User: The target is tRNA (guanine-N(7)-)-methyltransferase from Alphaproteobacteria: MLTKKGQLVQNTKLHGRKKTRSSGKENQRIIRDIFPNYKLKLEDIQVDLMKKNMIELEIGFGFGEHILHQAVTNPNNSFIGAEPFLGGIISLSKKIDERKLSNIKIYNGNAIDVVDTLEKNTLNKIYILFPDPWPKKRHHKRRLISRYNLDKFSNVLKKGGQLFIATDHEEYQYWILGIMSNRSDFRWICSSCDDFKSKPYEYPETKYEKKAILAGRRPVYLNFEKN

The starting binder is a nanobody, numbered sequentially: QVQLVESGGGLVQAGGSLRLSCAASGSISNIFLMGWYRQAPGKQRELVAAIFSDGGTMYADSVKGRFTISRDNAKNTVYLQMNSLKPGDTAVYYCNLLQPEGKYYVQYWGQGTQVTVSS

Computed backbone of the complex, before any changes:
């Protein structure tokens, strides 16, 4: 499974972070001793979410910059992060532990596993930041934003829950809008004219976003509300 | 409210051309996008082409190079020039308009116009 954060050799520079013996041993310690304290086990998901009212999911959190920021600034909200990229798991686990946060759980794997396990009407918000665009036509079935996956997201979102998507790939921007236009279960939130071209001020700048802007790409930020 | 009126559909032989028009009227604000979807019997409605307020365009892969979307902002009208038509282009074509209204972008649909491409 490839995500934007795990695609291509270039995006694997976090996969290659184990290039030295000392770095590899520290990474092993984090995986062995720290990550288990924050790991989401699918069989435990009902117990882990018991009595929690404001539950949010980030799909493909990369280095965890965004979910960490959200968890710090919203201590009463509960966050689930799903990321197959081991470098991201290591990075976020370390930062959570350093801050002694108790409101984040981490799933090392495909976010759809989490979504398939959740009961309907559970989530208040889903974040999908810079998903892999899979630009070749033969790969479009791999796209995270698809009719099948949107049905799943809609099922687990509460009424009034939000689906937030950011992308810097022009054709994928139009793909997302085309699919969403066919749906009656989401409304596109309009905060101001052209608001989709500007990152919400409450969201942190991430390494991926900074790289995209430096490369001359223009990210868009699409916010949808579940009816 | 906004009303969309499509025109220009009809029967055409394969390899032929048609030009669809869609005029928007009513409570027009800052139109964000106008576009065309199509639906063949027993199939899901699919996006064919869209044109955004900033002039950006999008096309389904199946129509790239054959179809051209354009607009006349003074008339609030969008056009779809369809060339090199194939029997697989047979469908009802729906005009779509998206504009801001309060806290949401609101979507409007036309009633559709039939395009039939004979072999």
């Amino acid at each position: 499974m490839l995500t934007k954060k795990g695609q291509l050799v270039q995006n694997t520079k976090l996969h290659g972070r184990k290039k030295t013996r000392s770095s590899g041993k520290e990474n092993q310690r984090i995986i062995r001793d720290i990550f288990p304290n924050y790991k989401l086990k699918l069989e435990d998901i009902q117990v882990d979410l018991m009595k929690k009212n404001m539950i949010e999911l980030e799909i493909g959190f990369g280095f965890g910059e965004h979910i960490l920021h959200q968890a710090v600034t919203n201590p009463n909200n509960s966050f689930i992060g799903a990321e197959p990229f081991l470098g991201g798991i290591i990075s976020l686990s370390k930062k959570i532990d350093e801050r002694k946060l108790s409101n984040i759980k981490i799933y090392n794997g495909n976010a759809i596993d989490v979504v398939d396990t959740l009961e309907k009407n559970t989530l208040n918000k889903i974040y999908i930041l810079f998903p892999d665009p899979w630009p070749k036509k033969r790969h479009h079935k791999r796209r995270l934003i698809s009719r099948y996956n949107l049905d799943k997201f809609s099922n687990v979102l509460k009424k009034g829950g939000q689906l937030f998507i950011a992308t810097d790939h022009e054709e994928y921007q139009y793909w997302i809008l085309g699919i969403m236009s066919n749906r009656s279960d989401f409304r596109w939130i309009c905060s101001s004219c052209d608001d989709f071209k500007s990152k919400p001020y409450e969201y942190p700048e991430t390494k991926y976003e900074k790289k995209a802007i430096l490369a001359g790409r223009r990210p868009v930020y699409l916010n949808f509300e579940k009816n | 409210q906004v009303q969309l009126v499509e025109s220009g559909g009809g029967l055409v032989q394969a390899g032929g051309s048609l030009r669809l028009s869609c005029a928007a009227s009513g409570s027009i604000s800052n139109i964000f996008l106008m576009g065309w979807y199509r639906q063949a019997p027993g199939k899901q409605r699919e996006l064919v082409a869209a044109i955004f307020s900033d002039g950006g365009t999008m096309y389904a892969d199946s129509v790239k190079g054959r179809f051209t979307i354009s607009r006349d902002n003074a008339k609030n009208t969008v056009y779809l020039q369809m060339n090199s038509l194939k029997p697989g282009d047979t469908a009802v074509y729906y005009c779509n308009l998206l504009q801001p209204e309060g806290k949401y972008y609101v979507q409007y649909w036309g009633q559709g116009t039939q395009v039939t491409v004979s072999s």

All structures and binding effects here are predicted, not measured.

Consider binder Leu98 to Ile, Lys103 to Gly and Tyr105 to Phe in CDR3. Leu98 touches target Trp188, while Lys103 and Tyr105 pair backbones with target Cys190 and Trp188. Tyr105 also hydrogen-bonds to target Asp195. Does this raise, lower or preserve binding?

Advisor: It lowers predicted binding sharply, leaving no reliable pose. Glycine may loosen the paired backbone, but the three effects cannot be separated.

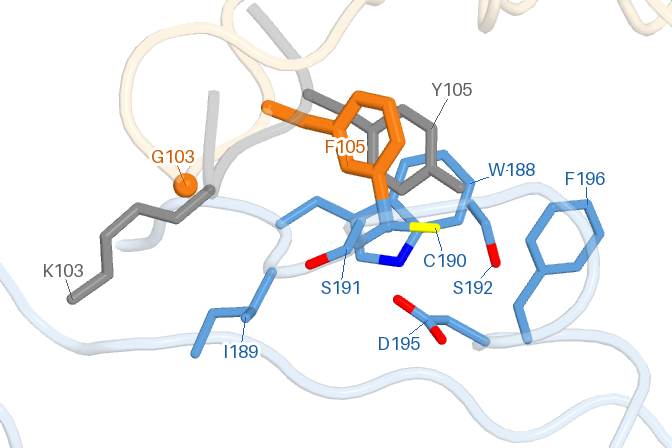
Binder Tyr105 to Phe and Lys103 to Gly near target Trp188 and Cys190, with old side chains gray, new ones orange and target residues blue. The close-ups each come from a single predicted structure, whose polar contacts are dashed; the description keeps to bonds found in a majority of the models.

User: Judge the Lys103 to Phe, Tyr104 to Glu mutant. Lys103 pairs with target Cys190, and Tyr104 contacts target Ile189 and hydrogen-bonds to Arg187 and Glu225. Does binding drop?

Advisor: Yes, predicted binding drops steeply, with no convincing placement. Target Glu225 may repel the glutamate, though either mutation could be responsible.

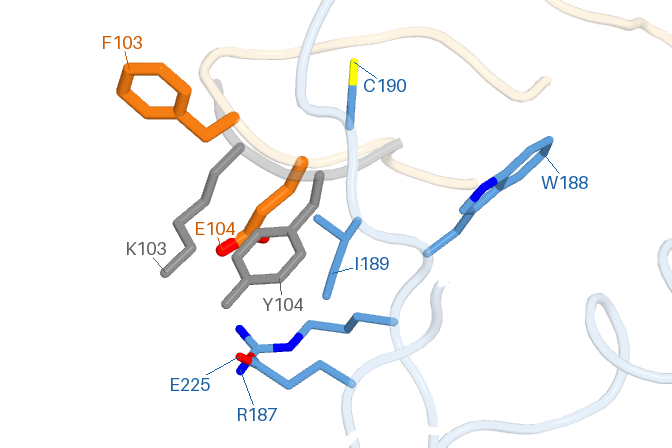
Binder Tyr104 to Glu and Lys103 to Phe, overlaid on the parent's pose near target Arg187, Cys190 and Glu225.

User: Binder Phe52 in CDR2 rests against target Tyr174 and Leu177. So if I introduce Phe52 to Trp, does binding go down?

Advisor: Yes, it is predicted to fall a long way, and the pose becomes uncertain. The larger ring may not fit in this parent.

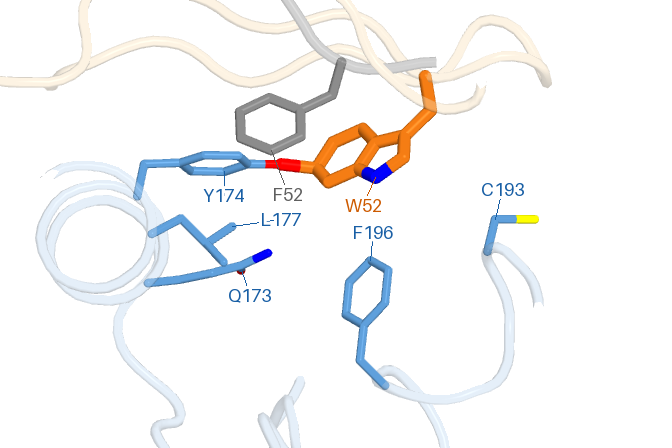
Binder Phe52 to Trp near target Tyr174 and Leu177.

User: Consider Asp54 to Gly in CDR2, where the aspartate forms a salt bridge with target Lys197. Does it raise, lower or preserve binding?

Advisor: It greatly lowers modelled binding, and no dependable pose emerges. Losing a negative charge beside a basic patch, or loosening the loop, could explain it.

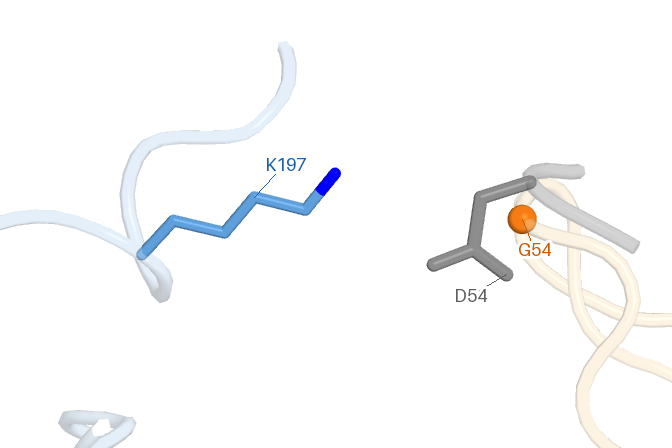
Binder Asp54 to Gly beside target Lys197.

User: Judge Tyr105 to Phe with Gln107 to Tyr in CDR3. The old side chains hydrogen-bond to target Asp195 and the target Ser181 backbone, respectively. Does binding drop?

Advisor: Yes, heavily in the prediction, with no clear docking. Lost hydrogen bonds or added bulk at 107 may contribute.

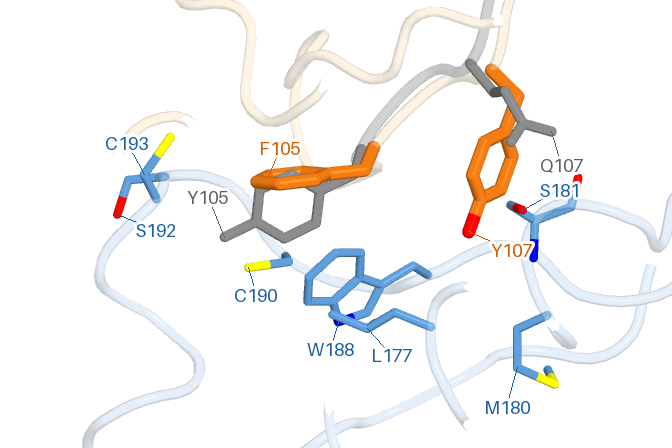
Binder Tyr105 to Phe and Gln107 to Tyr near target Ser181 and Trp188.

User: Binder Tyr105 also lies along target Trp188, Ile189 and Cys190. If I introduce Tyr105 to Ser alone, does binding go down?

Advisor: No, predicted binding holds about steady, and the starting design remains the parent. The pose shifts: serine pairs backbones with target Trp188 and Cys190, while binder Gln107 leaves target Ser181. The ring seems dispensable, perhaps because backbone pairing survives.

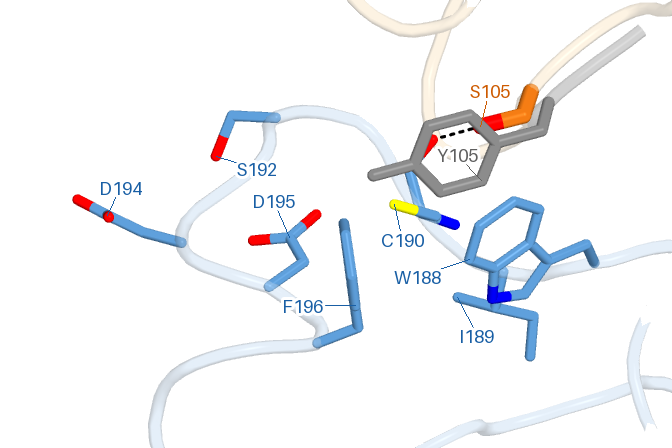
Binder Tyr105 to Ser near target Trp188, Cys190 and Asp195.

User: Consider Phe32 to Val, Gly56 to Pro and Tyr105 to Asn. Phe32 in CDR1 touches target Trp188 and Phe196, Gly56 in CDR2 grazes target Tyr174, and Tyr105 follows the target's Trp188 strand. Do they raise, lower or preserve binding?

Advisor: They raise predicted binding, making this the parent. Val32 meets target Cys193 and Phe196, Pro56 has no lasting contact, and Asn105 keeps the backbone bond to target Trp188. Binder Pro100 and Lys103 gain contacts with target Ser191 and Ile189. Smaller side chains may let CDR3 settle closer, but no single mutation can take the credit.

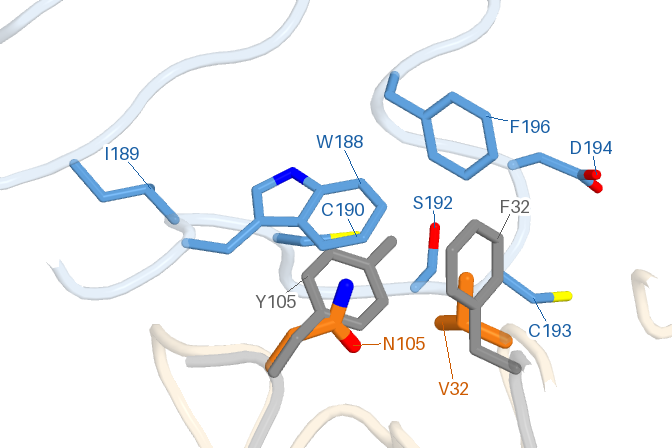
Binder Tyr105 to Asn and Phe32 to Val near target Trp188, Cys193 and Phe196.

User: Judge Pro100 to Asn with Tyr104 to Gly. Pro100 in CDR3 sits against target Ser191 and Ser192, and Tyr104 against target Arg187, Ile189 and Glu225. Does binding drop?

Advisor: Yes, computed binding drops sharply, without a trustworthy pose. Both mutations could make CDR3 floppier, and glycine removes the ring's contacts.

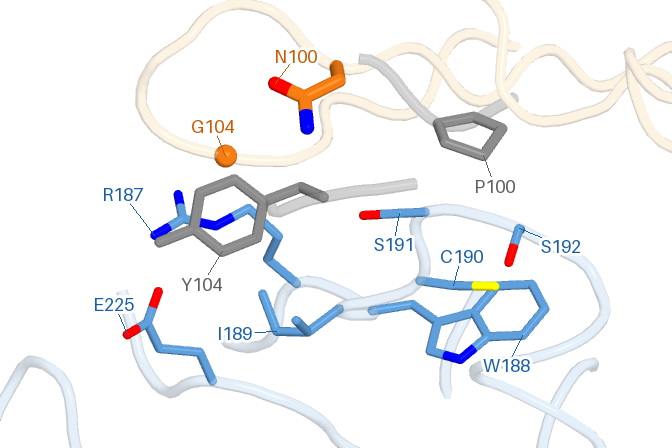
Binder Tyr104 to Gly and Pro100 to Asn near target Arg187, Ser191 and Glu225.

User: Binder Asn105 touches target Trp188 and Cys190. So if I introduce Asn105 to Asp, does binding go down?

Advisor: Yes, predicted binding plunges, and the placement is unresolved. The shapes are nearly identical, so charge is the likely cause, possibly through repulsion from target Asp194 and Asp195.

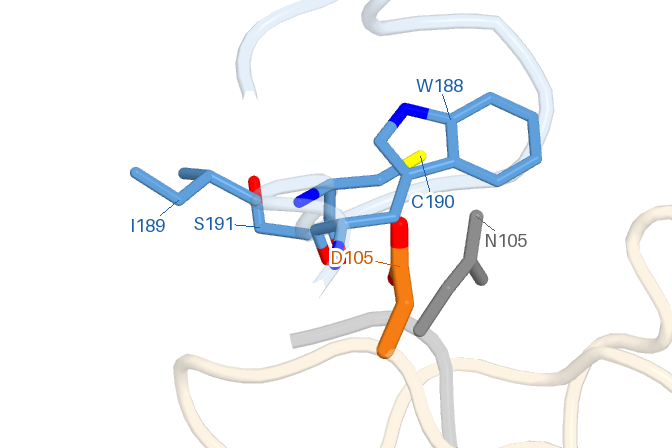
Binder Asn105 to Asp, overlaid on the parent's pose near target Trp188 and Cys190.

User: Consider Tyr104 to Leu, replacing the hydrogen-bond partner of target Arg187 and Glu225. Does it raise, lower or preserve binding?

Advisor: It lowers expected binding greatly, with no reliable pose. Hydrophobic bulk alone apparently cannot replace tyrosine's flat ring and hydroxyl.

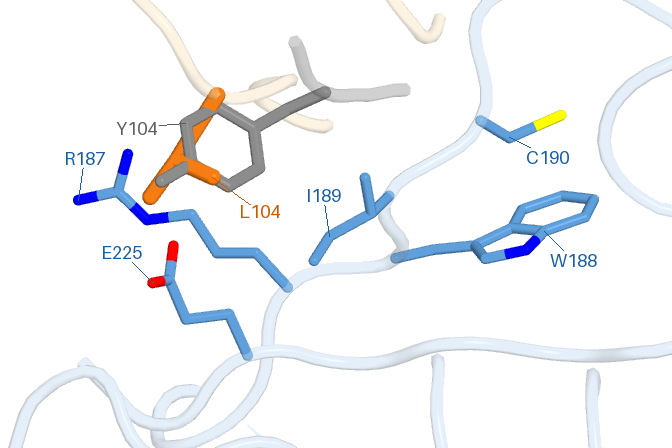
Binder Tyr104 to Leu near target Arg187, Ile189 and Glu225.

User: Judge the Met58 to Leu mutant in CDR2, where methionine leans on target Tyr174. Does binding drop?

Advisor: No, predicted binding climbs, and this becomes the parent. Leu58 contacts target Glu170 and Gln173. A branched, less flexible side chain may sit better against that helix.

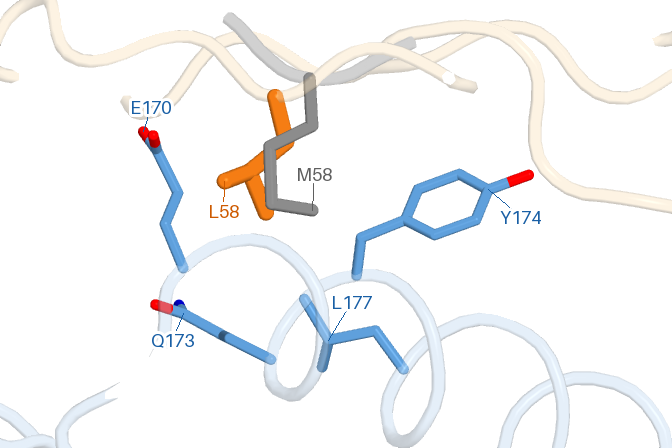
Binder Met58 to Leu near target Glu170, Gln173 and Tyr174.

User: Binder Leu33 in CDR1 and Asn105 both touch target Trp188, while Tyr104 bonds to target Arg187 and Glu225. If I introduce Leu33 to Met, Tyr104 to Pro and Asn105 to Asp, does binding go down?

Advisor: Yes, modelled binding falls steeply, with no convincing arrangement. Asp105 is unfavorable alone in the previous parent, and proline may distort the backbone pairing. The effect of Met33 is unknown.

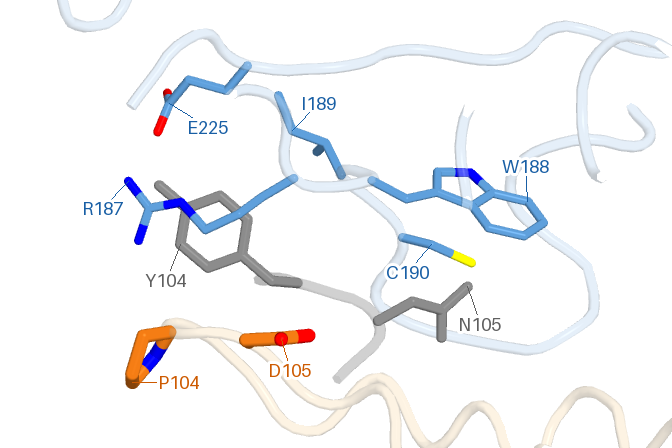
Binder Tyr104 to Pro and Asn105 to Asp, overlaid on the parent's pose near target Arg187, Trp188 and Glu225.

User: Consider Gln99 to Met, at a CDR3 position with no persistent target contact. Does it raise, lower or preserve binding?

Advisor: It lowers predicted binding sharply. Methionine makes no persistent contact either, so the contacts do not explain the loss.

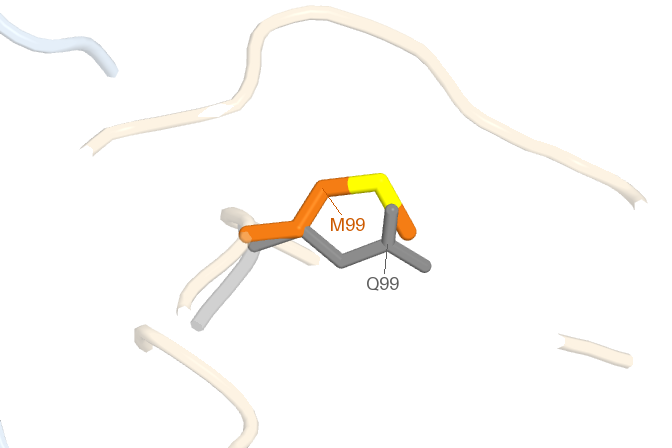
Binder Gln99 to Met, with no target residue close enough to draw.

User: Judge the reversal Val32 to Phe, where valine touches target Cys193 and Phe196. Does binding drop?

Advisor: No, computed binding holds roughly steady, and the parent keeps valine. Phenylalanine reaches target Cys190, Ser191 and Ser192, but binder Leu33 loses target Trp188, and binder Lys103 loses a salt bridge to target Glu225. Gains and losses may cancel.

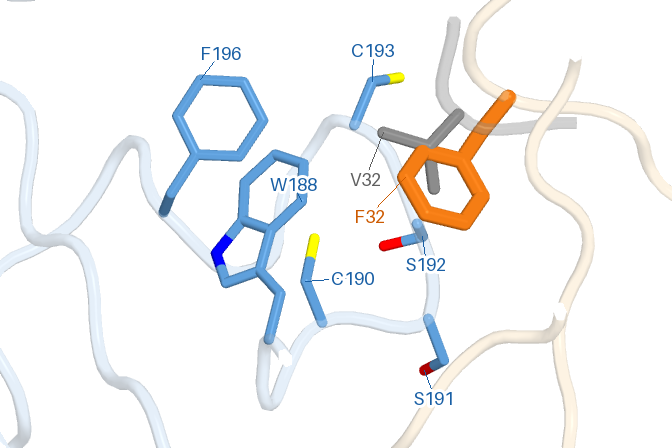
Binder Val32 to Phe near target Cys190, Ser192 and Phe196.

User: Binder Phe52 now rests on target Phe196, and Leu98 on target Trp188. So if I introduce Phe52 to Trp and Leu98 to Gly, does binding go down?

Advisor: No, predicted binding goes up, and both mutations join the parent. Trp52 hydrogen-bonds to target Gln173 and nestles against Leu177, Trp188, Phe196 and Arg218. Gly98 has no stable contact, and some polar links disappear, including binder Asp54's salt bridge to target Lys197.

Tryptophan alone fares badly in the starting design, so context matters. Removing the leucine may make room for it, although the intervening mutations could also contribute.

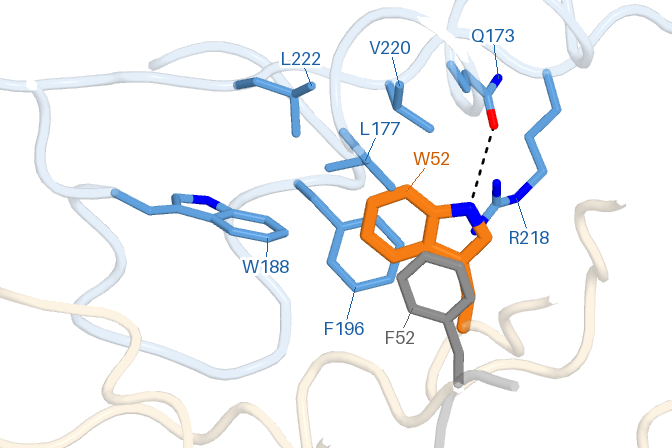
Binder Phe52 to Trp among target Gln173, Leu177, Trp188, Phe196 and Arg218.

User: Consider Val32 to Leu, Pro100 to Val and Tyr104 to Phe. Val32 touches target Trp188, Cys193 and Phe196, Pro100 lines target Cys190 through Cys193, and Tyr104 hydrogen-bonds to target Glu225. Do they raise, lower or preserve binding?

Advisor: They lower predicted binding greatly, and the nanobody docks differently. Leu32 and Val100 only brush the target around Ser102, while Phe104 meets a patch including target Asp48 and Ser78. Altered packing and the missing hydroxyl may together undermine the original site.

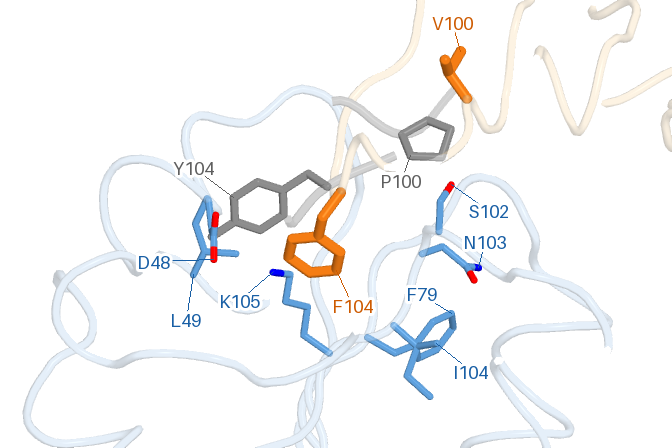
Binder Tyr104 to Phe and Pro100 to Val, with the parent superimposed, near target Asp48, Ser102 and Ile104.

User: Which design comes out best, and what does this target want?

Advisor: The best carries Phe32 to Val, Phe52 to Trp, Gly56 to Pro, Met58 to Leu, Leu98 to Gly and Tyr105 to Asn. It is predicted to bind far better than the start, with a confidently modelled interface: QVQLVESGGGLVQAGGSLRLSCAASGSISNIVLMGWYRQAPGKQRELVAAIWSDGPTLYADSVKGRFTISRDNAKNTVYLQMNSLKPGDTAVYYCNLGQPEGKYNVQYWGQGTQVTVSS

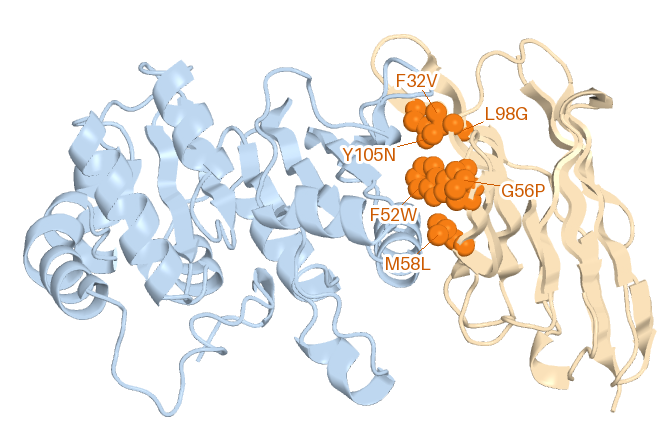
The whole final complex, with the target pale blue, the binder pale orange and side chains that differ from the start as orange spheres.

The predictions favor a CDR3 whose backbone at 103 and 105 pairs with target Cys190 and Trp188. Between those positions, tyrosine suits 104, laying its ring against target Arg187 and Ile189 and hydrogen-bonding to Glu225. Position 105 accepts neutral side chains with a polar group.

They also favor hydrophobic packing around target Trp188 and Phe196, supplied by binder Val32 and by Trp52 when accompanied by Gly98. Binder Leu58 suits the helix at target Gln173, Pro100 lines the target's Cys190 loop, and Asp54 ends up in a salt bridge with target Arg218. The binder's framework adds hydrogen bonds through Gln44, Arg45 and Leu47.

The predictions disfavor aspartate at binder position 105, glycine at 54, methionine at 99 and every tested mutant lacking Tyr104, although only leucine is tried there alone.